Predicted effects of mutations in a nanobody against precorrin-8X methylmutase

The target was precorrin-8X methylmutase, a bacterial enzyme of cobalamin (vitamin B12) biosynthesis. The binder was a nanobody, a single antibody domain that usually contacts its target through three loops, CDR1, CDR2 and CDR3. Residues are numbered by simple counting along each chain shown.

Target sequence: MDKGLSIEKESFDIIEQNVDLSKFSDEEKIVVKRVIHASGDFDFAKQIILSNNWLTNFKKIIQTKPAVVCDVNMVKAGITEKYLKVSGLKTHCFISDESIKELAKLKGKTRAETSIEHAFENFDNIIFVIGNAPTALLKVIELNSLYTDKNIFVLGFPVGFVKAAESKEMLTKTDIPFITNKGTKGGSGIAAAAFNALIKVYFNV

Starting binder sequence: EVQLVESGGGLVQAGGSLRLSCVASGITISQRIMAWYRQPPGNERDWVATIMRRLTVGADSVKGRFTVSRDNAKNTLYLQMNSLEPEDTATYYCWDNTHEIWGQGTLVTVSS

Here is the predicted structure of the unmutated complex.
């Protein structure tokens, strides 16, 4: 018996009954419902922000076989293995690599900052999946302004009381394609759910 | 030891201008993500503006009125505040993203 699919369908039905989704396109509804499902929080419908032309930009970057870079291992663990197989994409998380820890110490930087620098140095096309650290998101914004030859898409869901909210607000003021939310809420489960929703939208799985 | 020391606060009339300074020691600010925050009386700390190596971004509430800059030779971050309004009354804090430290704050009072 597939209780996981039954519970998910029931959750989506409850979401439809309790949340006004009329402002969202069909593709946006897939993303919003998965984020609400992962968080258990109907208020995400009011908080989510999608950049102009987010779907067009996602379709462009996904065709490049981008690197999928997660800020923490919990985000990477939440990405559905079936969706990685269907898409042919590889996930990365550098935060716990010994070389990153040592380089961060040598440079006087956080491991989060150093991980993002490493991603920009090693990949040309990147989907960033940020589910924890505001400092990682701020570094993505900074390095995107410095690396004019890189192509990125950001799922920005860091969590925390003060610093997370402004990092996401800063993201919305850039020309980076993104999906994020306003406020202090976020987390690894939400970030992973948003990524999984994008794969579902594009690959129709 | 990393320290941030804010100064330049004071009493100013509505419509006036003020420049805040944040002198850093123990770090070189030229390559760092740094920010200004403010805390209005009886309220939570609010983001004002952030400066990066090639980019500055400010909150909507101060857009067009406040400008963040730095002087690398003096290792000092500035906040130029123009067209001040009574709602800008707050203690203003400097922030360093890497060390996640605050300065002690400088009080700005805008009278009507």
């Amino acid at each position: 018996m597939d209780k996981g699919l039954s519970i998910e369908k029931e959750s989506f039905d409850i979401i439809e009954q309790n949340v006004d989704l009329s402002k969202f396109s069909d593709e946006e509804k897939i993303v919003v419902k998965r984020v609400i499902h992962a968080s258990g929080d109907f208020d995400f419908a009011k908080q989510i922000i999608l950049s102009n032309n987010w779907l067009t930009n996602f379709k462009k970057i996904i065709q490049t076989k981008p690197a999928v870079v997660c800020d923490v291992n919990m985000v990477k663990a939440g990405i559905t293995e079936k969706y990685l197989k269907v898409s042919g994409l590889k996930t990365h998380c550098f935060i716990s690599d010994e070389s990153i820890k040592e380089l961060a110490k040598l440079k006087g930087k956080t491991r989060a900052e150093t991980s993002i620098e490493h991603a920009f140095e090693n990949f040309d096309n990147i989907i960033f999946v940020i589910g924890n650290a505001p400092t990682a998101l701020l570094k993505v914004i900074e390095l995107n302004s410095l690396y004019t030859d890189k192509n990125i898409f950001v799922l920005g869901f860091p969590v925390g009381f003060v610093k997370a909210a402004e990092s996401k607000e800063m993201l919305t003021k850039t020309d980076i394609p993104f999906i994020t939310n306003k406020g202090t809420k976020g987390g690894s489960g939400i970030a992973a759910a948003a990524f999984n929703a994008l794969i579902k939208v594009y690959f129709n799985v | 030891e990393v320290q941030l020391v804010e100064s330049g606060g004071g009493l100013v009339q509505a419509g006036g201008s003020l420049r805040l300074s944040c002198v850093a020691s123990g770090i070189t600010i030229s390559q760092r993500i740094m920010a200004w925050y403010r805390q209005p009386p009886g309220n939570e700390r609010d983001w004002v503006a952030t400066i990066m190596r090639r980019l500055t971004v400010g909150a909507d509430s101060v857009k067009g009125r406040f400008t963040v800059s730095r002087d690398n030779a003096k290792n000092t971050l500035y906040l130029q505040m123009n067209s001040l309004e009574p709602e800008d009354t707050a203690t203003y804090y400097c922030w360093d993203n890497t060390h996640e430290i605050w300065g002690q704050g400088t009080l700005v009072t805008v009278s009507s």

All structures and all changes in binding described here were computed by a model; none was measured.

The site on the target was mostly helical, with a few loop residues at its edge. It offered greasy side chains (Leu138, Ile141, Leu146, Met170) set among acidic ones (Glu113, Glu142, Glu166, Glu169) and basic ones (Lys139, Lys163, Lys173). In the starting model, binder CDR1 residue Ile33 packed on Leu138 and Glu142. From CDR2, Thr50 packed on Met170, Met52 lay across Leu138, Ile141, Glu142 and Met170, and Arg53 formed a salt bridge with Glu142. From CDR3, Trp95 packed on Lys163 and Thr98 hydrogen-bonded to Glu113. The framework contributed Tyr37 and Trp47, both against Glu166, and Asp60, which formed a salt bridge with Lys173. Each candidate below was compared with the parent, meaning the best design up to that point.

1. Given Arg54 to Asn and Thr98 to Val, the variant was expected to fall short of the parent in binding the target. In the parent, Arg54 in CDR2 packed on target Leu146, and Thr98 in CDR3 hydrogen-bonded to target Glu113. The model could not place either new side chain with confidence. Valine has no hydroxyl with which to replace the bond to Glu113, which may have mattered, but the two mutations were not separated. The parent was kept.

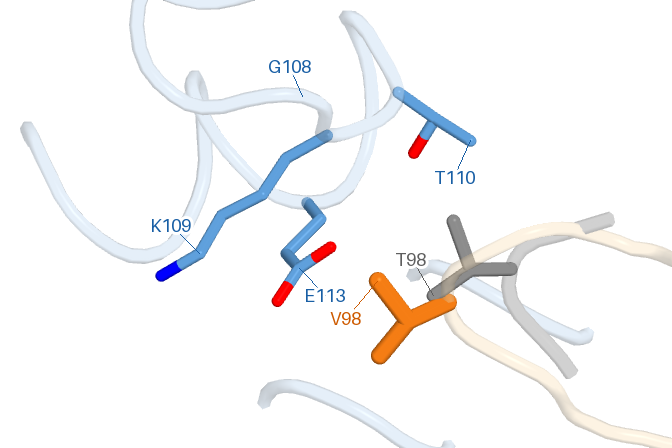
Close-up of the mutation Thr98 to Val near target residues Gly108, Lys109, Thr110 and Glu113, with the old side chain gray, the new one orange and the target's residues blue. Here and below, any dashes link polar atoms that lie close in one sampled model; the description keeps to bonds found in a majority of the models.

2. In this model, Ile33 to Leu with His99 to Asn appeared to leave the binder worse at binding the target. Ile33 in CDR1 had packed on target Leu138 and Glu142, while His99 in CDR3 had no steady contact. Neither replacement received a reliable position. Leucine is as greasy as isoleucine, so if position 33 was responsible, side-chain shape may have been the difference. The parent was unchanged.

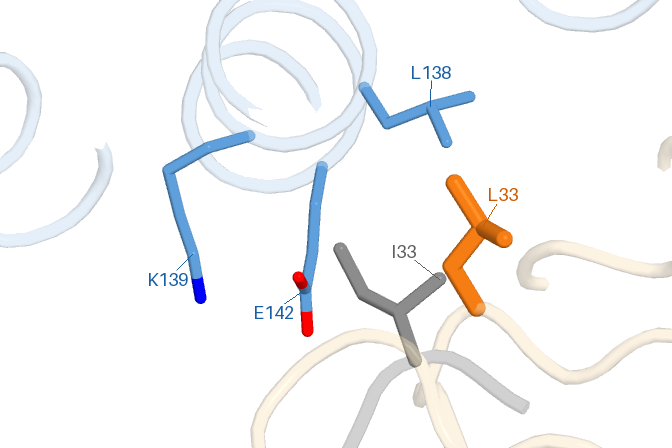
Close-up of the mutation Ile33 to Leu near target residues Leu138, Lys139 and Glu142.

3. Predicted affinity for the target after Asn97 to Phe and Thr98 to Ser: improved. In CDR3, Asn97 had made only glancing contact with target Glu113, Thr135 and Leu138; Phe97 packed on Leu138 and Lys163. Ser98 kept the hydrogen bond to Glu113 that Thr98 had made. Elsewhere, binder Met52 lost its contact with Met170. The larger, greasier Phe97 plausibly helped by covering more of the target, though this candidate could not show how much each mutation contributed. Both were carried forward in the new parent.

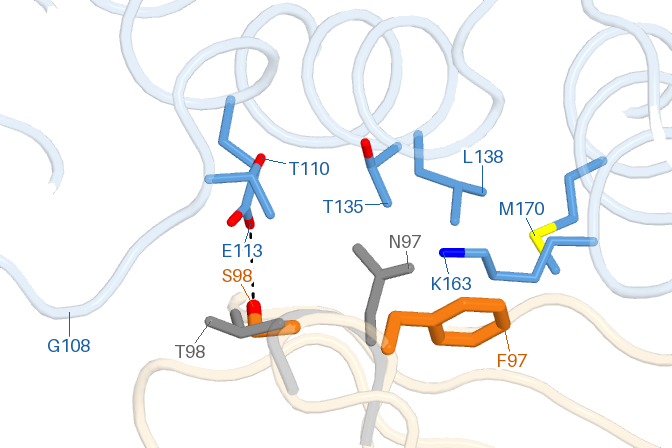
Close-up of the mutations Asn97 to Phe and Thr98 to Ser, with target residues including Glu113, Leu138 and Lys163.

4. Given Thr50 to Ile, the variant was expected to fall short of the parent in binding the target. Thr50, in CDR2, packed on target Met170. Isoleucine is greasier and should not in itself repel a methionine, so its extra bulk is the likelier problem. This stayed tentative, because the model settled on no position for Ile50. The parent kept its threonine.

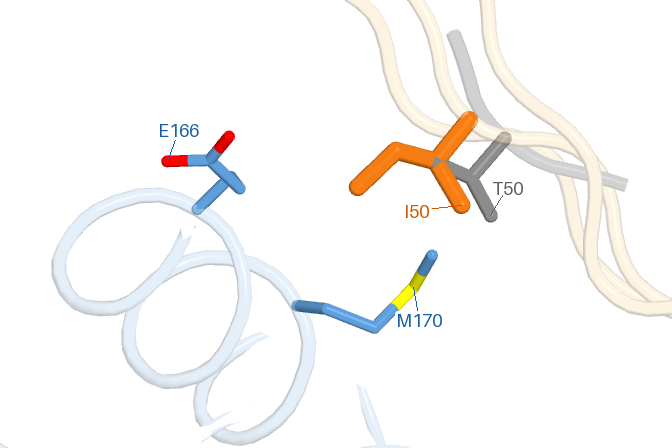
Close-up of the mutation Thr50 to Ile near target residues Glu166 and Met170.

5. In this model, Thr50 to Ser appeared to leave the binder far worse at binding the target. Serine keeps the hydroxyl of Thr50 but lacks its methyl group, and so has less to pack against target Met170. Taken with the isoleucine candidate, this suggests that a side chain of threonine's size suited the spot. Ser50 was not placed confidently either, so the contacts themselves could not confirm the idea. Thr50 remained in the parent.

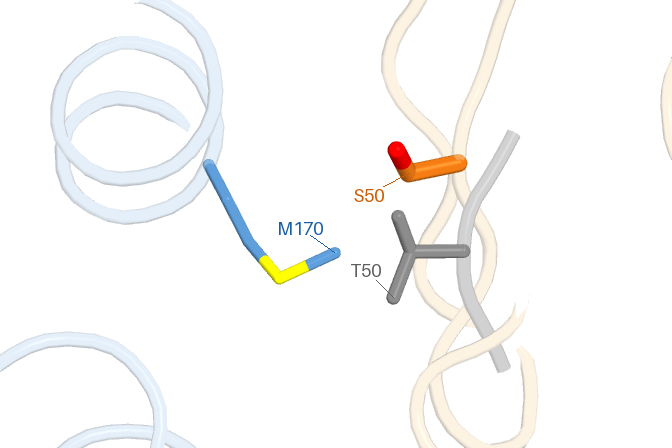
Close-up of the mutation Thr50 to Ser near target residue Met170.

6. Predicted affinity for the target after Arg53 to Gly and Arg54 to Lys: strongly reduced. In CDR2 of the parent, Arg53 formed a salt bridge with target Glu142, hydrogen-bonded to it through its backbone, and packed on Leu146, despite lying close to the like-charged Lys139. Its neighbor Arg54 also packed on Leu146. Glycine has no side chain to supply that charge, a likely cost, whereas Lys54 kept a positive charge. The model gave no dependable placement for either, and the pair was not separated. The parent stood.

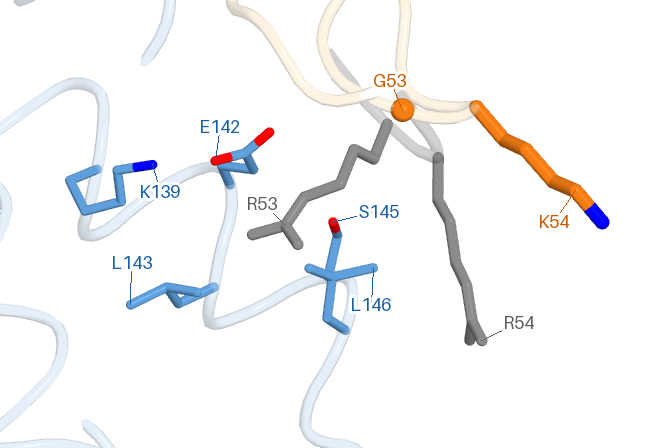
Close-up of the mutations Arg53 to Gly and Arg54 to Lys, laid onto the earlier design's pose, near target residues Lys139, Glu142, Leu143, Ser145 and Leu146.

7. Given Arg53 to Tyr and Ser98 to Pro, the variant was expected to fall far short of the parent in binding the target. The mutations touched two polar contacts at once: the salt bridge from Arg53 to target Glu142, and the hydrogen bond from Ser98 to target Glu113. Tyrosine lacks the positive charge and proline lacks the hydroxyl, so either loss may have contributed. Neither new residue had a trustworthy modelled position. Arg53 and Ser98 were retained.

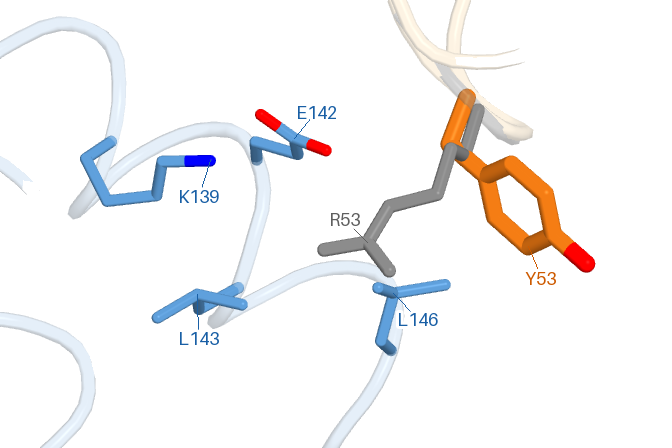
Close-up of the mutation Arg53 to Tyr near target residues Lys139, Glu142, Leu143 and Leu146.

8. In this model, Phe97 to Tyr appeared to leave the binder better at binding the target. Tyr97 packed on the same target residues as Phe97 had, Leu138 and Lys163. The one gain was elsewhere, where the side chain of binder Arg32 in CDR1 hydrogen-bonded to the backbone of target Lys107. Tyrosine keeps the aromatic ring and adds a hydroxyl, which may suit this partly polar surface, but no new contact by Tyr97 itself explained the result. Tyr97 joined the parent.

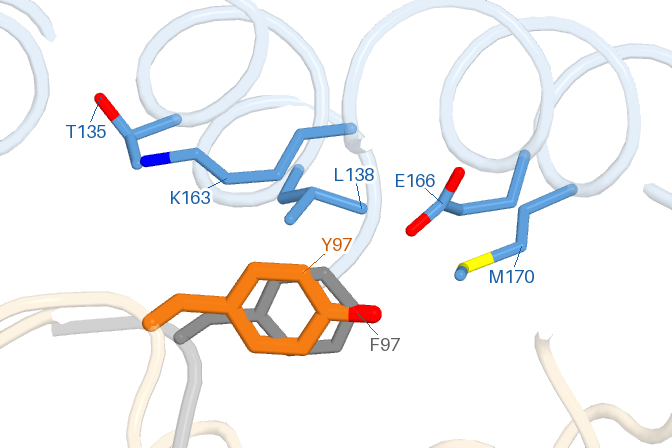
Close-up of the mutation Phe97 to Tyr, with target residues including Leu138, Lys163 and Met170.

9. Predicted affinity for the target after Met52 to Leu and Gly58 to Gln: strongly reduced. Met52, in CDR2, packed on target Leu138, Ile141 and Glu142, and Gly58 made a backbone hydrogen bond to target Lys173. Leucine is greasy too but shorter than methionine, and glutamine puts a sizeable side chain where glycine had none. Either change could have disturbed the fit; with no confident position for either residue, the cause stayed open. The parent was unchanged.

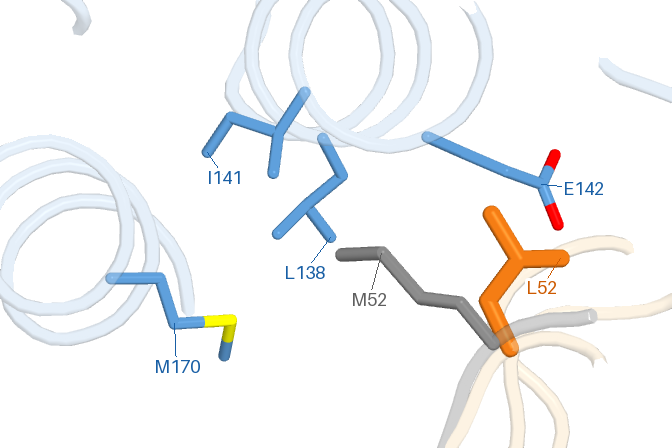
Close-up of the mutation Met52 to Leu, laid onto the earlier design's pose, near target residues Leu138, Ile141, Glu142 and Met170.

10. Given Ser98 to Gln, the variant was expected to fall far short of the parent in binding the target. Ser98 hydrogen-bonded to target Glu113; the side chain of Gln98 bonded instead to the backbone of target Gly108. Binder Arg32 lost its hydrogen bonds to the backbones of Lys107 and Gly108, and Ile33 lost its packing on Lys139. The longer glutamine probably crowded out the compact arrangement around serine. Ser98 stayed.

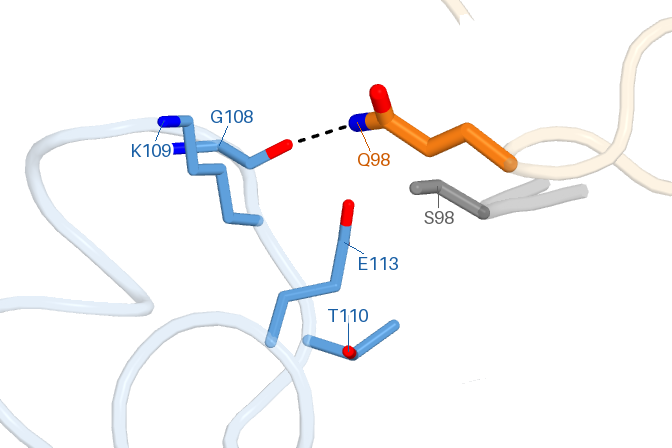
Close-up of the mutation Ser98 to Gln near target residues Gly108, Lys109, Thr110 and Glu113.

11. In this model, Arg54 to Asn with Glu100 to Ala appeared to leave the binder better at binding the target. Arg54 had packed on target Ser145 and Leu146. Asn54 kept that packing and added side-chain hydrogen bonds to Ser145, including one to its backbone. Position 100, in CDR3, had no steady target contact before or after. The new polar contacts are a reasonable explanation, but a contribution from Ala100 could not be excluded. Both mutations entered the parent.

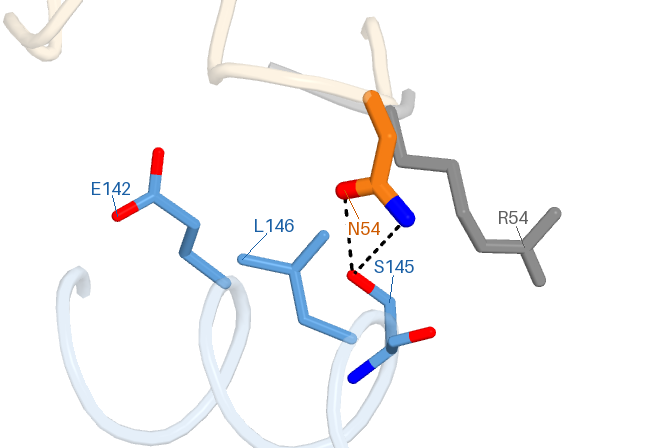
Close-up of the mutation Arg54 to Asn near target residues Glu142, Ser145 and Leu146.

12. Predicted affinity for the target after Tyr97 to Leu: strongly reduced. Tyr97 had packed on target Leu138 and Lys163. Leu97 held on to Leu138 but exchanged Lys163 for Thr135 and Lys139, and the whole binder shifted. Arg53 and Gln31 gained contacts with Ser145 and Leu146 respectively, while Arg32 lost its hydrogen bonds to Lys107 and Gly108. A greasy side chain without an aromatic ring was apparently no substitute here. Tyr97 was kept.

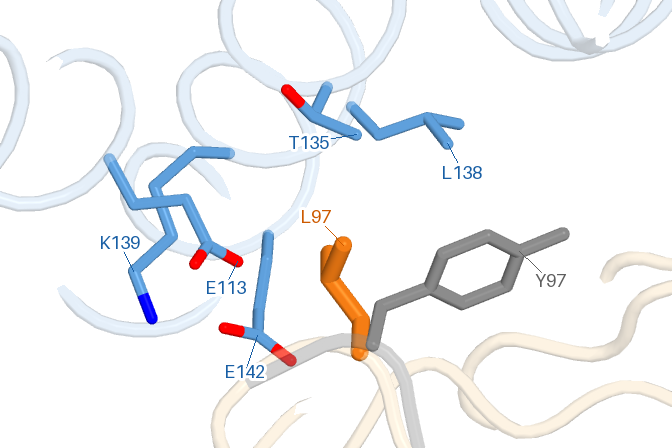
Close-up of the mutation Tyr97 to Leu, with the old binder laid onto the new pose, near target residues Glu113, Thr135, Leu138, Lys139 and Glu142.

13. Given Ser98 to Thr, the variant was expected to fall short of the parent in binding the target. Thr98 preserved the hydrogen bond to target Glu113 and even packed on Lys109. However, binder Arg32 lost its hydrogen bond to the backbone of Lys107, and His99 its packing on Gly108. Threonine's additional methyl group may have been enough to disturb these neighbors. The parent kept Ser98.

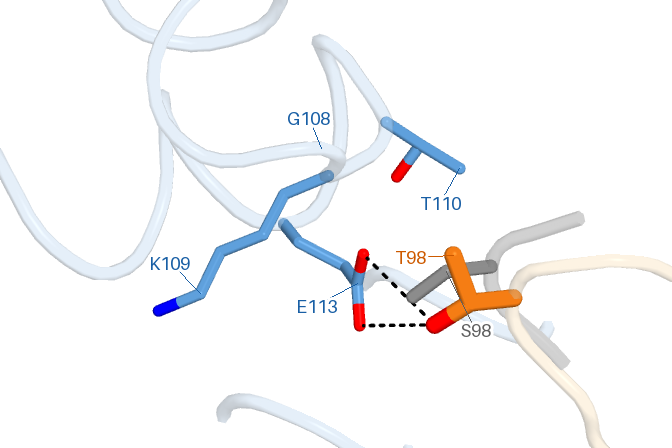
Close-up of the mutation Ser98 to Thr near target residues Gly108, Lys109, Thr110 and Glu113.

14. In this model, Tyr97 to Val with His99 to Ser appeared to leave the binder far worse at binding the target. Tyr97 had packed on target Leu138 and Lys163, and His99 on Gly108. Both replacements are smaller and neither is aromatic, so lost packing is a plausible cause. The model offered no firm position for either, and their effects could not be told apart. The parent was unchanged.

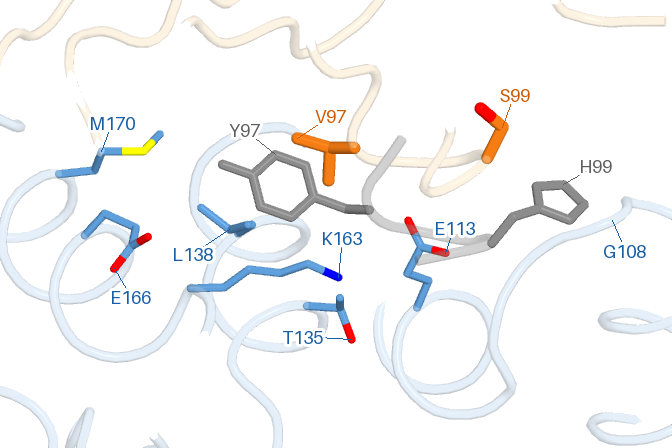
Close-up of the mutations Tyr97 to Val and His99 to Ser, with target residues including Gly108, Leu138 and Lys163.

15. Predicted affinity for the target after Arg53 to Pro: strongly reduced. Pro53 still packed on target Glu142, but the salt bridge, the backbone hydrogen bond and the packing on Leu146 were gone. Nearby, Asn54 lost its hydrogen bond to the backbone of Ser145, and in CDR1 Arg32 and Ile33 lost contacts with Lys107 and Lys139. Proline carries no charge to pair with Glu142, probably a large part of the cost. Arg53 stayed.

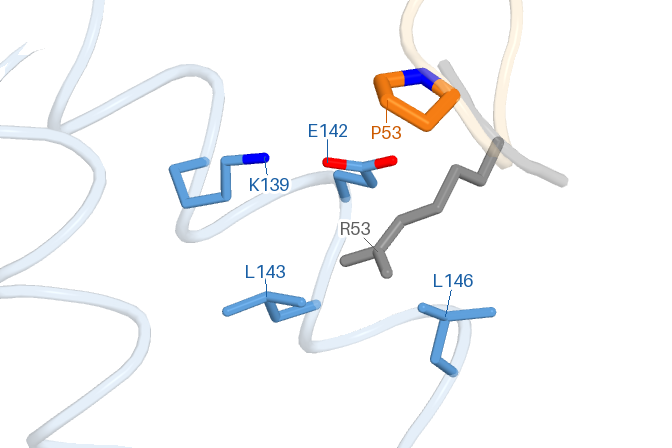
Close-up of the mutation Arg53 to Pro near target residues Lys139, Glu142, Leu143 and Leu146.

16. Given Leu55 to Glu and Ser98 to Arg, the variant was expected to fall far short of the parent in binding the target. Leu55, in CDR2, had only brushed target Ile141 and Ser145, while Ser98 hydrogen-bonded to Glu113. Arginine could in principle attract Glu113, so if position 98 was at fault, its much greater size is the likelier objection. Neither new side chain was confidently placed, and the mutations were not separated. The parent stood.

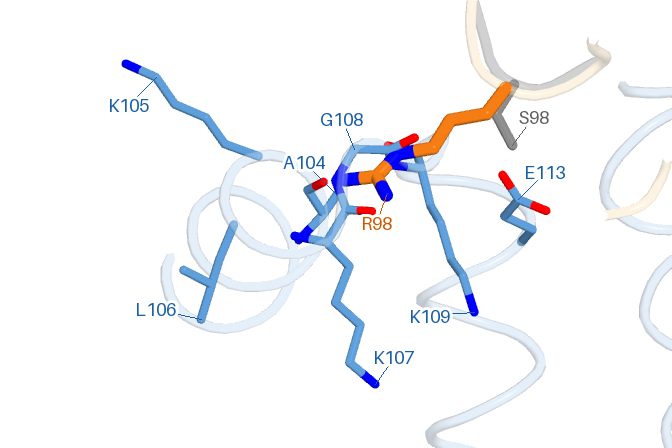
Close-up of the mutation Ser98 to Arg, laid onto the earlier design's pose, with target residues including Lys107, Gly108, Lys109 and Glu113.

17. In this model, Ser98 to Tyr appeared to leave the binder far worse at binding the target. Tyrosine, like serine, has a hydroxyl that could in principle bond to target Glu113, but it carries a bulky ring as well. Size is therefore the probable difficulty, although the model found no reliable position for Tyr98. Ser98 was retained.

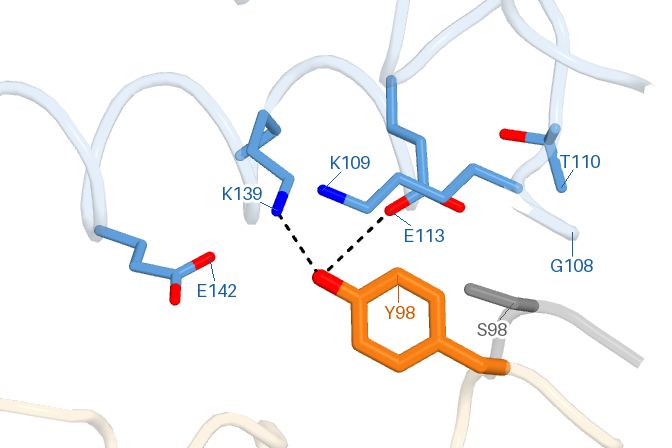
Close-up of the mutation Ser98 to Tyr, with target residues including Gly108, Lys109, Glu113 and Glu142.

The best design overall was thus the parent established in paragraph 11. It differed from the starting binder by Arg54 to Asn, Asn97 to Tyr, Thr98 to Ser and Glu100 to Ala, and was predicted to bind far better than that starting point.

Best binder sequence: EVQLVESGGGLVQAGGSLRLSCVASGITISQRIMAWYRQPPGNERDWVATIMRNLTVGADSVKGRFTVSRDNAKNTLYLQMNSLEPEDTATYYCWDYSHAIWGQGTLVTVSS

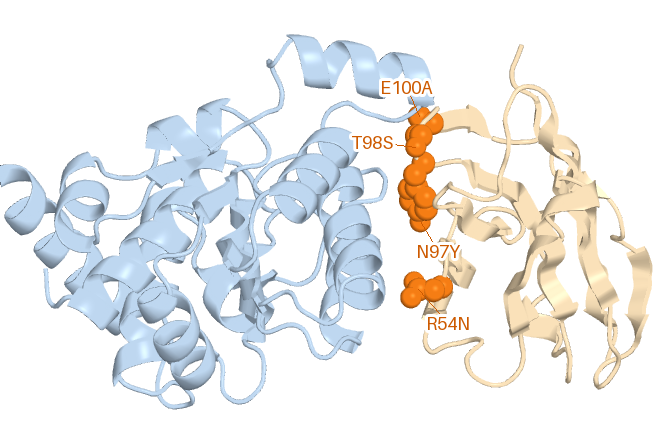
The whole complex, target pale blue and binder pale orange, with the changed residues Asn54, Tyr97, Ser98 and Ala100 as orange spheres.

What this target wants from a binder, as far as the predictions go, is a close fit with a few well-placed polar contacts. They favor arginine at position 53, facing target Glu142: glycine, tyrosine and proline were all predicted to be far worse, though only proline was tried alone. At position 97 they favor an aromatic side chain against Leu138 and Lys163, with tyrosine ahead of phenylalanine and leucine a poor replacement. At position 98 they favor a small side chain with a hydroxyl, near Glu113. Serine was preferred to threonine, and larger residues are best avoided there even when they can form hydrogen bonds. Threonine suits position 50, against Met170, better than either serine or isoleucine.

Other lessons are less certain. Asparagine at position 54 gained contacts with Ser145, but it was favored only alongside Ala100, and an earlier candidate pairing it with Val98 was not. Ile33 and Met52 supply greasy contact around Leu138, and Gly58 a backbone bond to Lys173; replacing them was unfavorable, but always in combination with another mutation. Tyr37, Trp47, Val57, Asp60 and Trp95 also touch the target in the model, yet were never varied, so keeping them is a cautious choice rather than a tested one.